The target was pyridoxamine 5'-phosphate oxidase from Actinomycetota, possibly a single domain of it: MLAAGRFGTLAAVRSTGHPHLSTVLYDWDPAERTVRVSTTAERLKARQLRRDPHASLHVQGPDVWSFAVAEGLAEVSEPTAVPGDTVGRELLALTPGFPDPADEAAFLAQAVTDRRVVVRLRVSRLYGTALDITG

The starting binder was a nanobody: DVQLVESGGGLVQAGGSLGLSCAASGTIDNILRVGWYRQAPGKQREMVATSMGGALLKYADSAKGRFTISRDNAKNTVYLQMNSLKPEDTAVYYCNYKTMDFLFQLTEYWGQGTQVTVSS

Backbone model:
């Protein structure tokens, strides 16, 4: 379910204790048990996760009764500063890739201009219904 | 439905200057890169200058030091200042925008081209 999905609901903790929910495009790394999300340094979710790293990602399955939740602690990277730096390559890895090197270069440059960060959710608990153990 | 309109082309003597402009008919969102390309008779279209990520500029070796790309976002217009023109700069010049949506799908926009002719 996580490996097949592209969108989920990211839950972060507000200073009030209420969950902040947002729709995110994510990448799942099963080898590292890590969910990655691209955002900008100024976005509310980046600020909230720096203050309180507790987070969950909810992914809806094909029917109303199917879901998976990845729970853990989030790290928020530094903004990418130079096109092609470590954070920039991590952001690029969240894309399908760009066959034209000029498009790749432009993507990396735009990420710097946008002050893009990677949110890395280190998953400690995975729960839900009908989890797909093979994929 | 965005259209690109180039202007500023024409006939100029070697050593002269021309300024090209490319106006977009509407707002283009999610711009990945903008650029100027040219095509001389019997040759393939080639990059002249590009602006990437709003700040990174790249020039063809033949244009470096003589041509300057710039952009006025308020007017949705991209410029190419061409100085010290040579007969080998004779070509049809095209502006090009490339955009990327939130699913990383690319869309390309081309102008119709403007003729630049440099006489010896």
């Amino acid at each position: 379910m996580l490996a097949a999905g592209r969108f989920g609901t990211l839950a972060a903790v507000r200073s009030t204790g209420h969950p902040h929910l947002s729709t995110v495009l994510y990448d799942w790394d099963p080898a590292e048990r890590t969910v990655r999300v691209s955002t900008t340094a100024e976005r509310l979710k980046a600020r909230q996760l720096r203050r309180d790293p507790h987070a969950s990602l909810h992914v809806q399955g094909p029917d109303v009764w199917s879901f998976a939740v990845a729970e853990g602690l989030a790290e928020v990277s530094e903004p990418t500063a130079v096109p092609g730096d470590t954070v920039g390559r991590e952001l690029l890895a969240l894309t399908p890739g760009f066959p034209d090197p000029a498009d790749e270069a432009a993507f990396l440059a735009q990420a710097v201009t946008d002050r893009r960060v990677v949110v890395r959710l280190r998953v400690s608990r995975l729960y839900g219904t009908a989890l797909d153990i093979t994929g | 439905d965005v259209q690109l309109v180039e202007s500023g082309g024409g006939l100029v003597q070697a050593g002269g200057s021309l300024g090209l402009s490319c106006a977009a008919s509407g707002t283009i969102d999610n711009i990945l890169r903008v650029g100027w390309y040219r095509q001389a008779p019997g040759k393939q279209r080639e990059m002249v200058a590009t602006s990437m990520g709003g700040a990174l500029l790249k020039y063809a070796d033949s244009a470096k030091g003589r041509f300057t790309i710039s952009r006025d976002n308020a007017k949705n217009t991209v410029y190419l200042q061409m100085n010290s023109l040579k007969p080998e700069d004779t070509a049809v010049y095209y502006c090009n925008y490339k955009t990327m949506d939130f699913l990383f799908q690319l869309t390309e926009y081309w102008g119709q081209g403007t003729q630049v002719t440099v006489s010896s």

The site centred on a target helix bearing A102, D103, A105, A106, F107, A109, Q110 and T113. It extended over a loop holding T95, P96, F98 and D100 to the strand residues F7 and L25. Numbering runs sequentially along each chain, without an antibody scheme. All structures and binding outcomes here were computed, not measured.

The first candidate made the edit R33N in the starting design, the initial running best. The binder's R33, in CDR1, formed salt bridges with target D100 and D103 and lay against A102 and A106. Computed binding went down sharply, and no reliable pose emerged. Short, neutral asparagine probably could not serve the two acidic side chains.

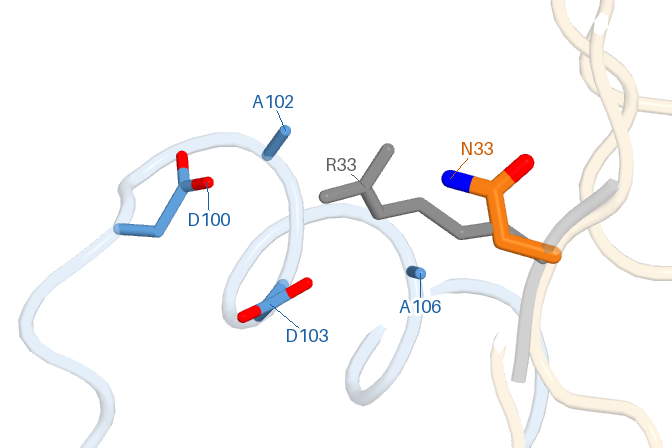
R33N overlaid on the earlier pose near target D100 and D103, with the old side chain gray, the new one orange and target residues blue. Here and below, any dashes link polar atoms that lie close in one sampled model; the text follows the consensus of the predictions, so the two can differ.

The next candidate combined I31V, M52I and G53F. I31 grazed target Q110, while in CDR2, M52 rested on target A105 and A106 and the G53 backbone hydrogen-bonded to T113. Predicted binding was weaker. V31 still grazed Q110, I52 kept only A106, and F53 leaned on Q110 and T113 without the hydrogen bond. Binder F104 gained target F107, but binder L32 lost it and L56 left target A109. The added bulk may have shifted the fit along the helix.

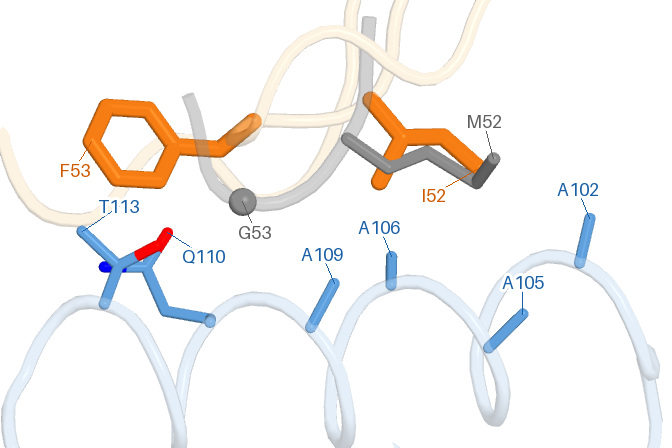
M52I and G53F beside target A105, A106, Q110 and T113.

L32F, G53I and K98V came together. Binder L32 packed against target D103, A106 and F107, G53 bonded to T113, and K98 in CDR3 formed a salt bridge with D103. The set was predicted to diminish binding greatly and left the pose uncertain. Crowding or the lost charge could have been responsible.

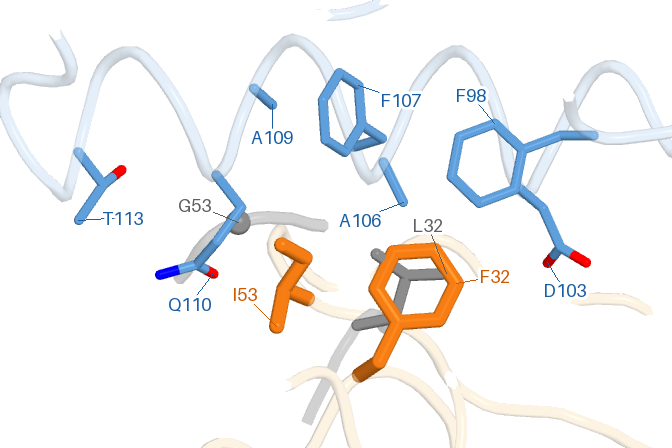
L32F and G53I near target A106, F107 and T113.

M100N changed a CDR3 methionine that sat against target F98 and F107. Predicted binding became much weaker, with no dependable placement of the nanobody. A small polar amide was probably a poor partner for two aromatic rings.

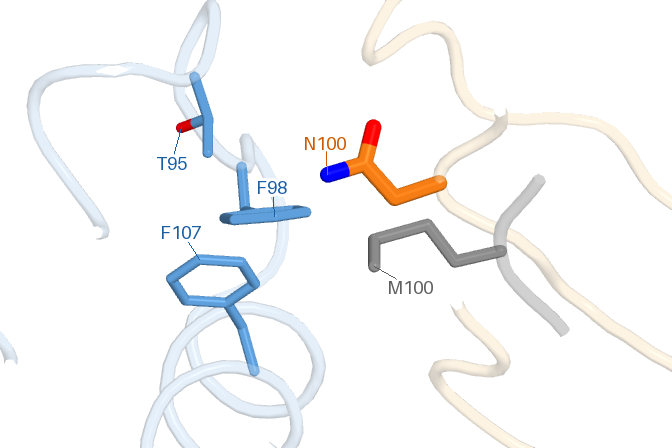
M100N with target T95, F98 and F107.

K98Q replaced the binder lysine that packed against target D103 and paired with its charge. Computed binding fell steeply, and the complex could not be modelled with confidence. Glutamine is fairly long and can form hydrogen bonds, so the missing positive charge was a likely cause.

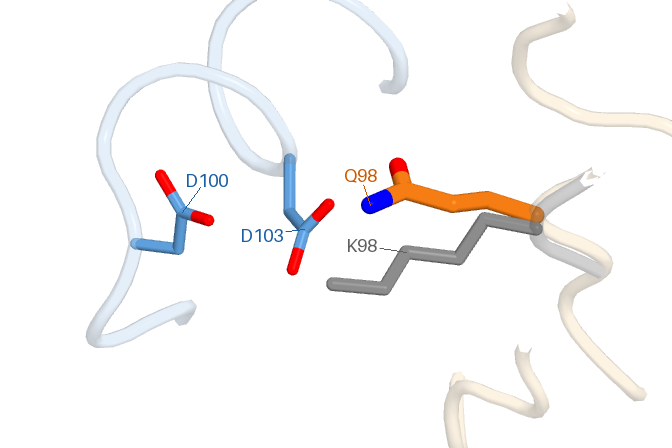
K98Q overlaid on the earlier pose near target D100 and D103.

Another candidate carried L32P, G53N and F102E. L32 had touched target D103, A106 and F107, G53 had bonded to T113, and binder F102 had rested on target F7. Predicted binding was far weaker and the pose unresolved. Proline restricts a loop's backbone and glutamate suits an aromatic neighbour poorly, but their effects could not be separated.

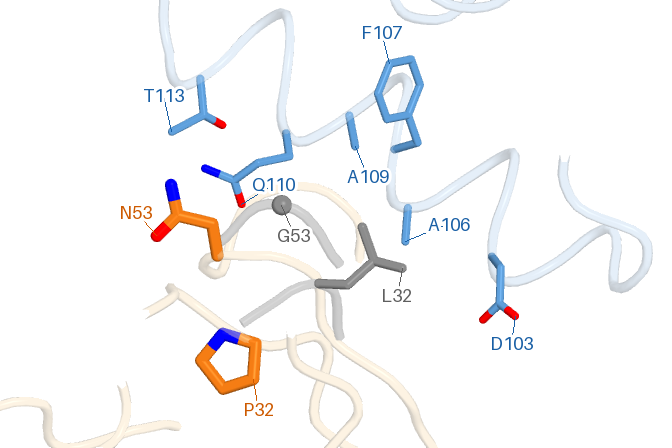
G53N and L32P overlaid on the earlier pose near target A106, F107 and T113.

R33K exchanged the binder arginine bridging target D100 and D103 for another positive residue. This was predicted to diminish binding severely, and no trustworthy pose was found. Charge alone was apparently insufficient. Arginine's broad guanidinium group can engage two carboxylates at once, which lysine's single amino group does less readily.

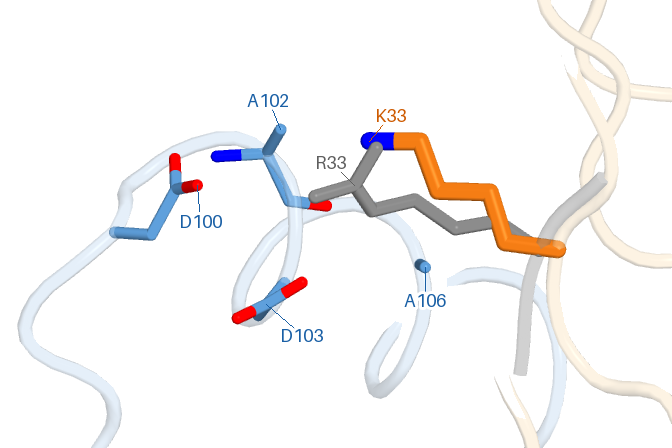
R33K overlaid on the earlier pose near target D100, A102, D103 and A106.

F104L altered the CDR3 ring that lay on target L25, T95 and P96. Computed binding went down a long way. Leucine still touched all three, binder K98 gained a salt bridge to target D100, and the binder's L103 backbone bonded to target R6, although L56 lost target A109. These contacts did not explain so large a drop, but a flat ring may have filled the space better.

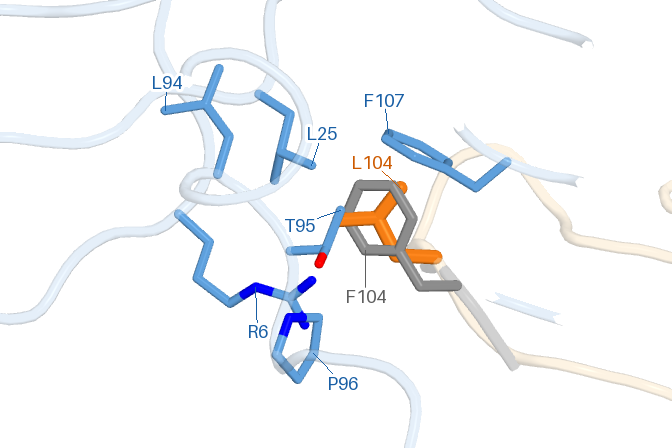
F104L among target L25, T95 and P96.

L32I, G53T and M100V followed as a set. L32 had contacted target D103, A106 and F107, G53 had bonded to T113, and binder M100 had packed on target F98 and F107. Predicted binding came out weaker. I32 now touched A106 and Q110, T53 lay along A109, Q110 and T113 and hydrogen-bonded to Q110, and V100 kept both rings. Binder K98 gained target D100, and binder F104 traded target P96 for S38 and F107. Binder L56 and F102 lost target A109 and F7, respectively. The new contacts seemed not to repay those given up.

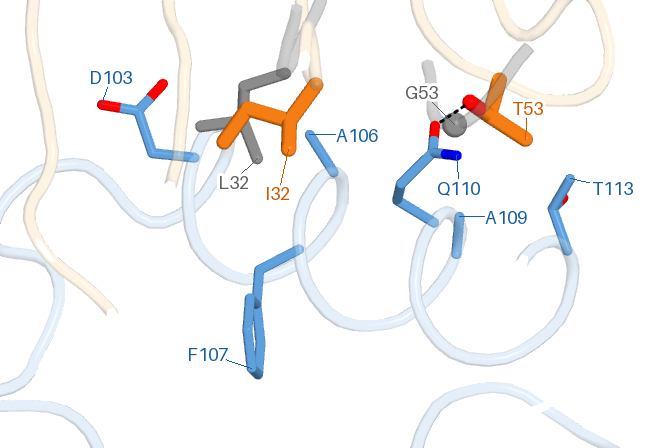
L32I and G53T beside target A106, A109, Q110 and T113.

I31L, L32F and F102Q were then combined. I31 skimmed target Q110, L32 met D103, A106 and F107, and binder F102 covered target F7. Computed binding dropped heavily, without a credible pose. Both candidates containing L32F had now fared this way, though neither isolated it.

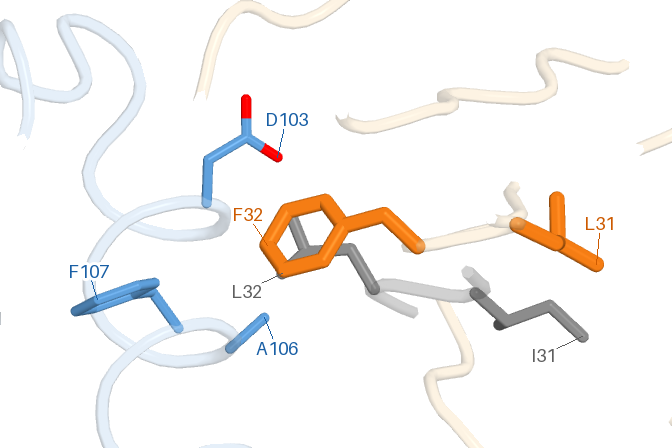
L32F and I31L near target D103, A106 and F107.

L56Y changed a CDR2 leucine whose only packing partner was target A109. Predicted binding was stronger. Tyrosine kept A109 and reached P83 in a target loop, while binder M52 also gained A109. Aromatic rings pack well on proline, so the longer side chain probably extended the interface usefully. This candidate became the running best.

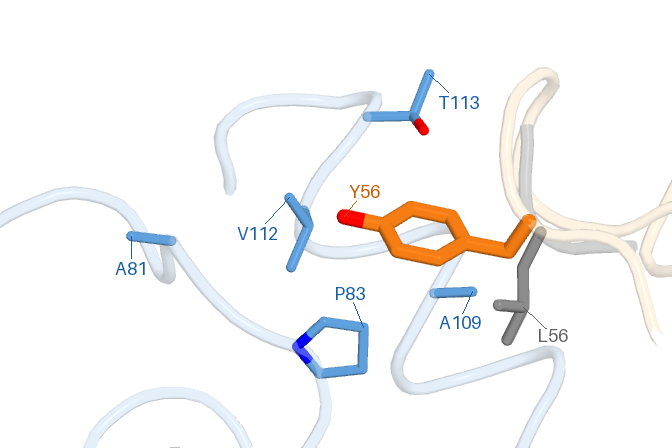
L56Y with target P83, A109 and T113.

Onto that design went M52Y, L103V and F104Y. M52 lay on target A105, A106 and A109, binder L103 on target F7, and F104 on target L25, T95 and P96. Computed binding went up, and all three edits joined L56Y in the running best. Each new residue kept its predecessor's partners, so the contacts neither explained the gain nor singled out an edit. One possibility was that Y52 covered the flat patch of alanines more fully.

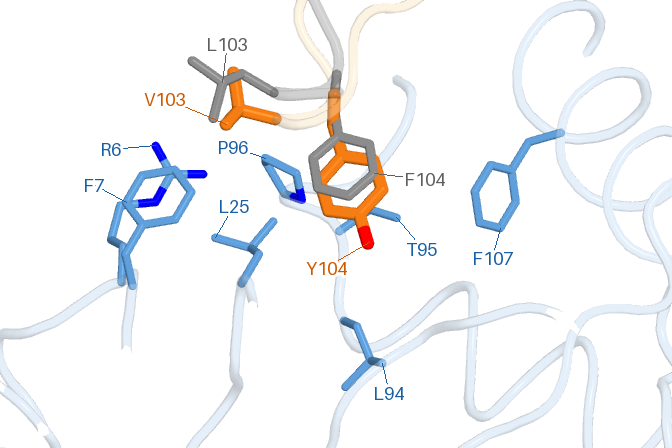
F104Y and L103V with target F7, L25, T95 and P96.

The next candidate added G54A, Y104L and L106V. G54 only brushed target Q110 and T113, Y104 rested on L25, T95 and P96, and binder L106 touched target F98. The trio was predicted to diminish binding markedly. L104 and V106 kept those partners, the backbone bond to target T113 passed from G53 to A54, and binder K98 gained a salt bridge to target D100. The contacts offered little explanation, though the earlier F104L result made the lost ring a suspect.

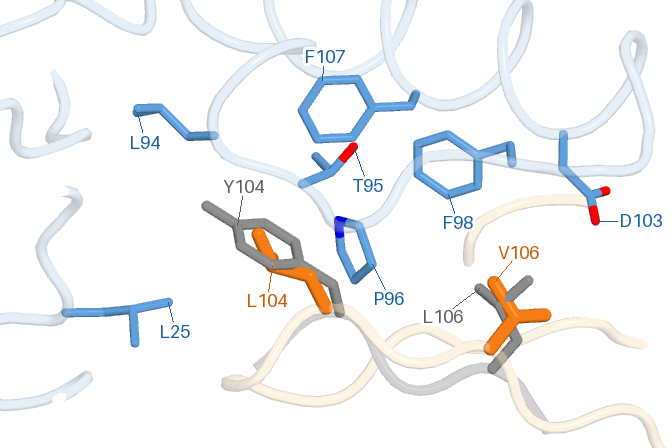
Y104L and L106V near target L25, T95, P96 and F98.

I31V was tried alone, trimming a CDR1 residue that scarcely reached target Q110. Predicted binding was essentially unchanged, and the running best kept isoleucine. Valine made the same faint contact, suggesting that the earlier loss with I31V, M52I and G53F came from the CDR2 edits.

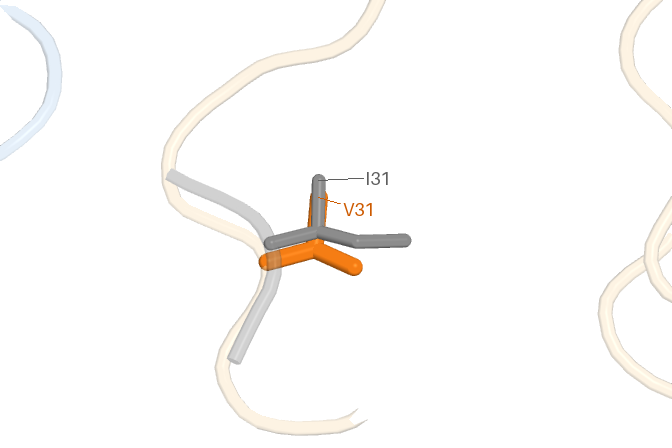
I31V, with no target residue close enough to be drawn.

Y52H, G53D and K98R made up another candidate. Y52 covered target A105, A106 and A109, G53 bonded to T113, and binder K98 paired with target D103. Computed binding went down drastically, and the pose was in doubt. Arginine preserved the charge at 98, so its shape or the more polar CDR2 residues may have been the problem.

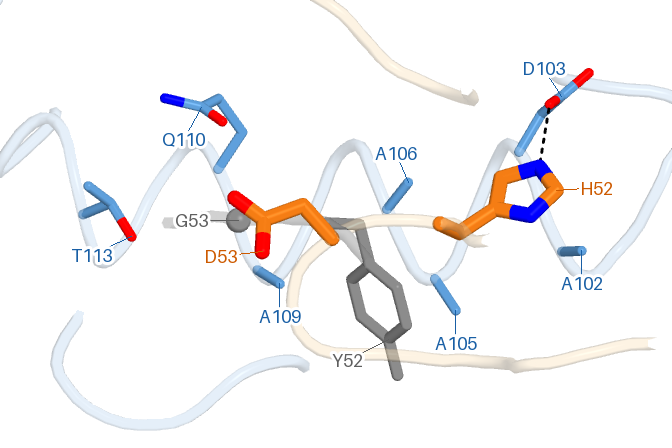
Y52H and G53D near target A105, A106, A109 and T113.

I31M, L32D and Y104F were made together. I31 grazed target Q110, L32 sat on D103, A106 and F107, and Y104 lay on L25, T95 and P96. Predicted binding was much weaker, with no convincing pose. Phenylalanine had served at 104 in earlier designs, so suspicion fell on L32D, which would put a negative charge beside target D103 and a hydrophobic surface.

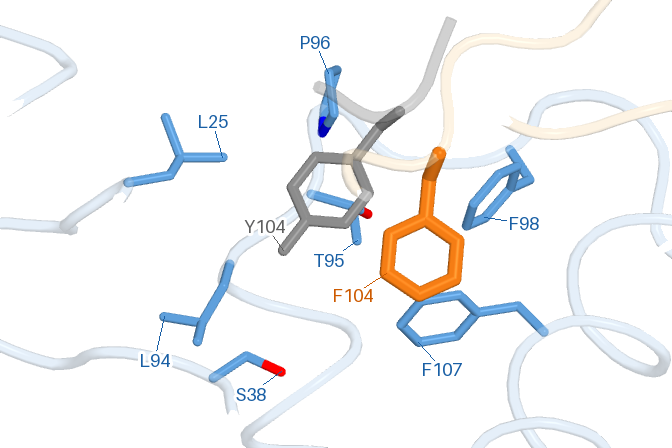
Y104F overlaid on the earlier pose near target L25, T95 and P96.

Y104L was also tested by itself, replacing the binder ring that contacted target L25, T95 and P96. Computed binding fell sharply. Leucine retained only T95. Like F104L, this suggested that the position needed aromatic breadth as well as hydrophobicity.

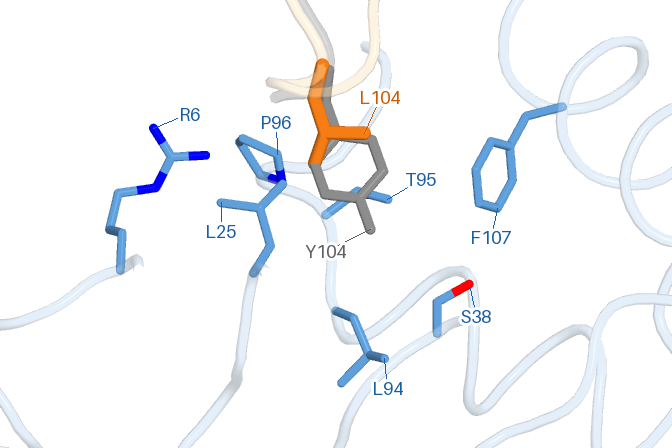
Y104L near target L25, T95 and P96.

The overall best design carried M52Y, L56Y, L103V and F104Y. Its interface was modelled with confidence, and its predicted binding was far stronger than the starting design's: DVQLVESGGGLVQAGGSLGLSCAASGTIDNILRVGWYRQAPGKQREMVATSYGGAYLKYADSAKGRFTISRDNAKNTVYLQMNSLKPEDTAVYYCNYKTMDFVYQLTEYWGQGTQVTVSS

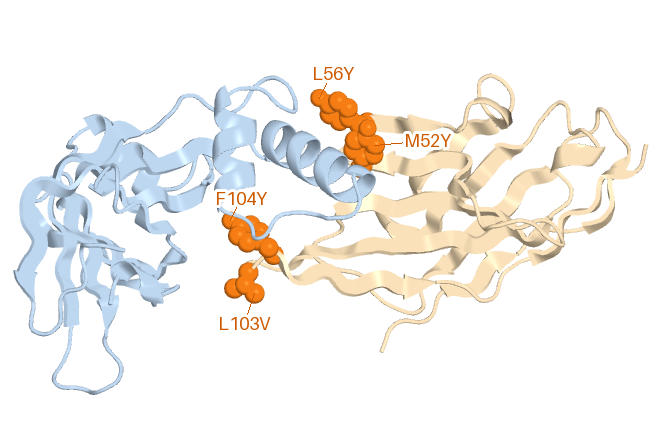
The whole final complex, with the target pale blue, the binder pale orange and side chains that differ from the start as orange spheres.

Against this target, the predictions favored positive charge facing the acidic pair: binder R33 for target D100 and D103, and binder K98 for D103. Even lysine at 33 was a poor substitute. Beside these, they favored nonpolar packing, with binder L32 on target A106 and F107, and binder M100 between target F98 and F107. An aromatic ring at binder 104 suited target L25, T95 and P96, and tyrosine at binder 56 spanned target A109 and P83.

With less certain individual roles, the best design also placed binder Y52 on the helix alanines, binder F102 and V103 on target F7, and binder L106 on target F98. Every candidate that replaced L32 or G53, whose backbone bonded to target T113, had weaker predicted binding, although other edits always came along. Position 31 tolerated valine. The predictions argued against removing either positive charge, putting a small polar residue at binder 100, or exchanging the ring at 104 for leucine.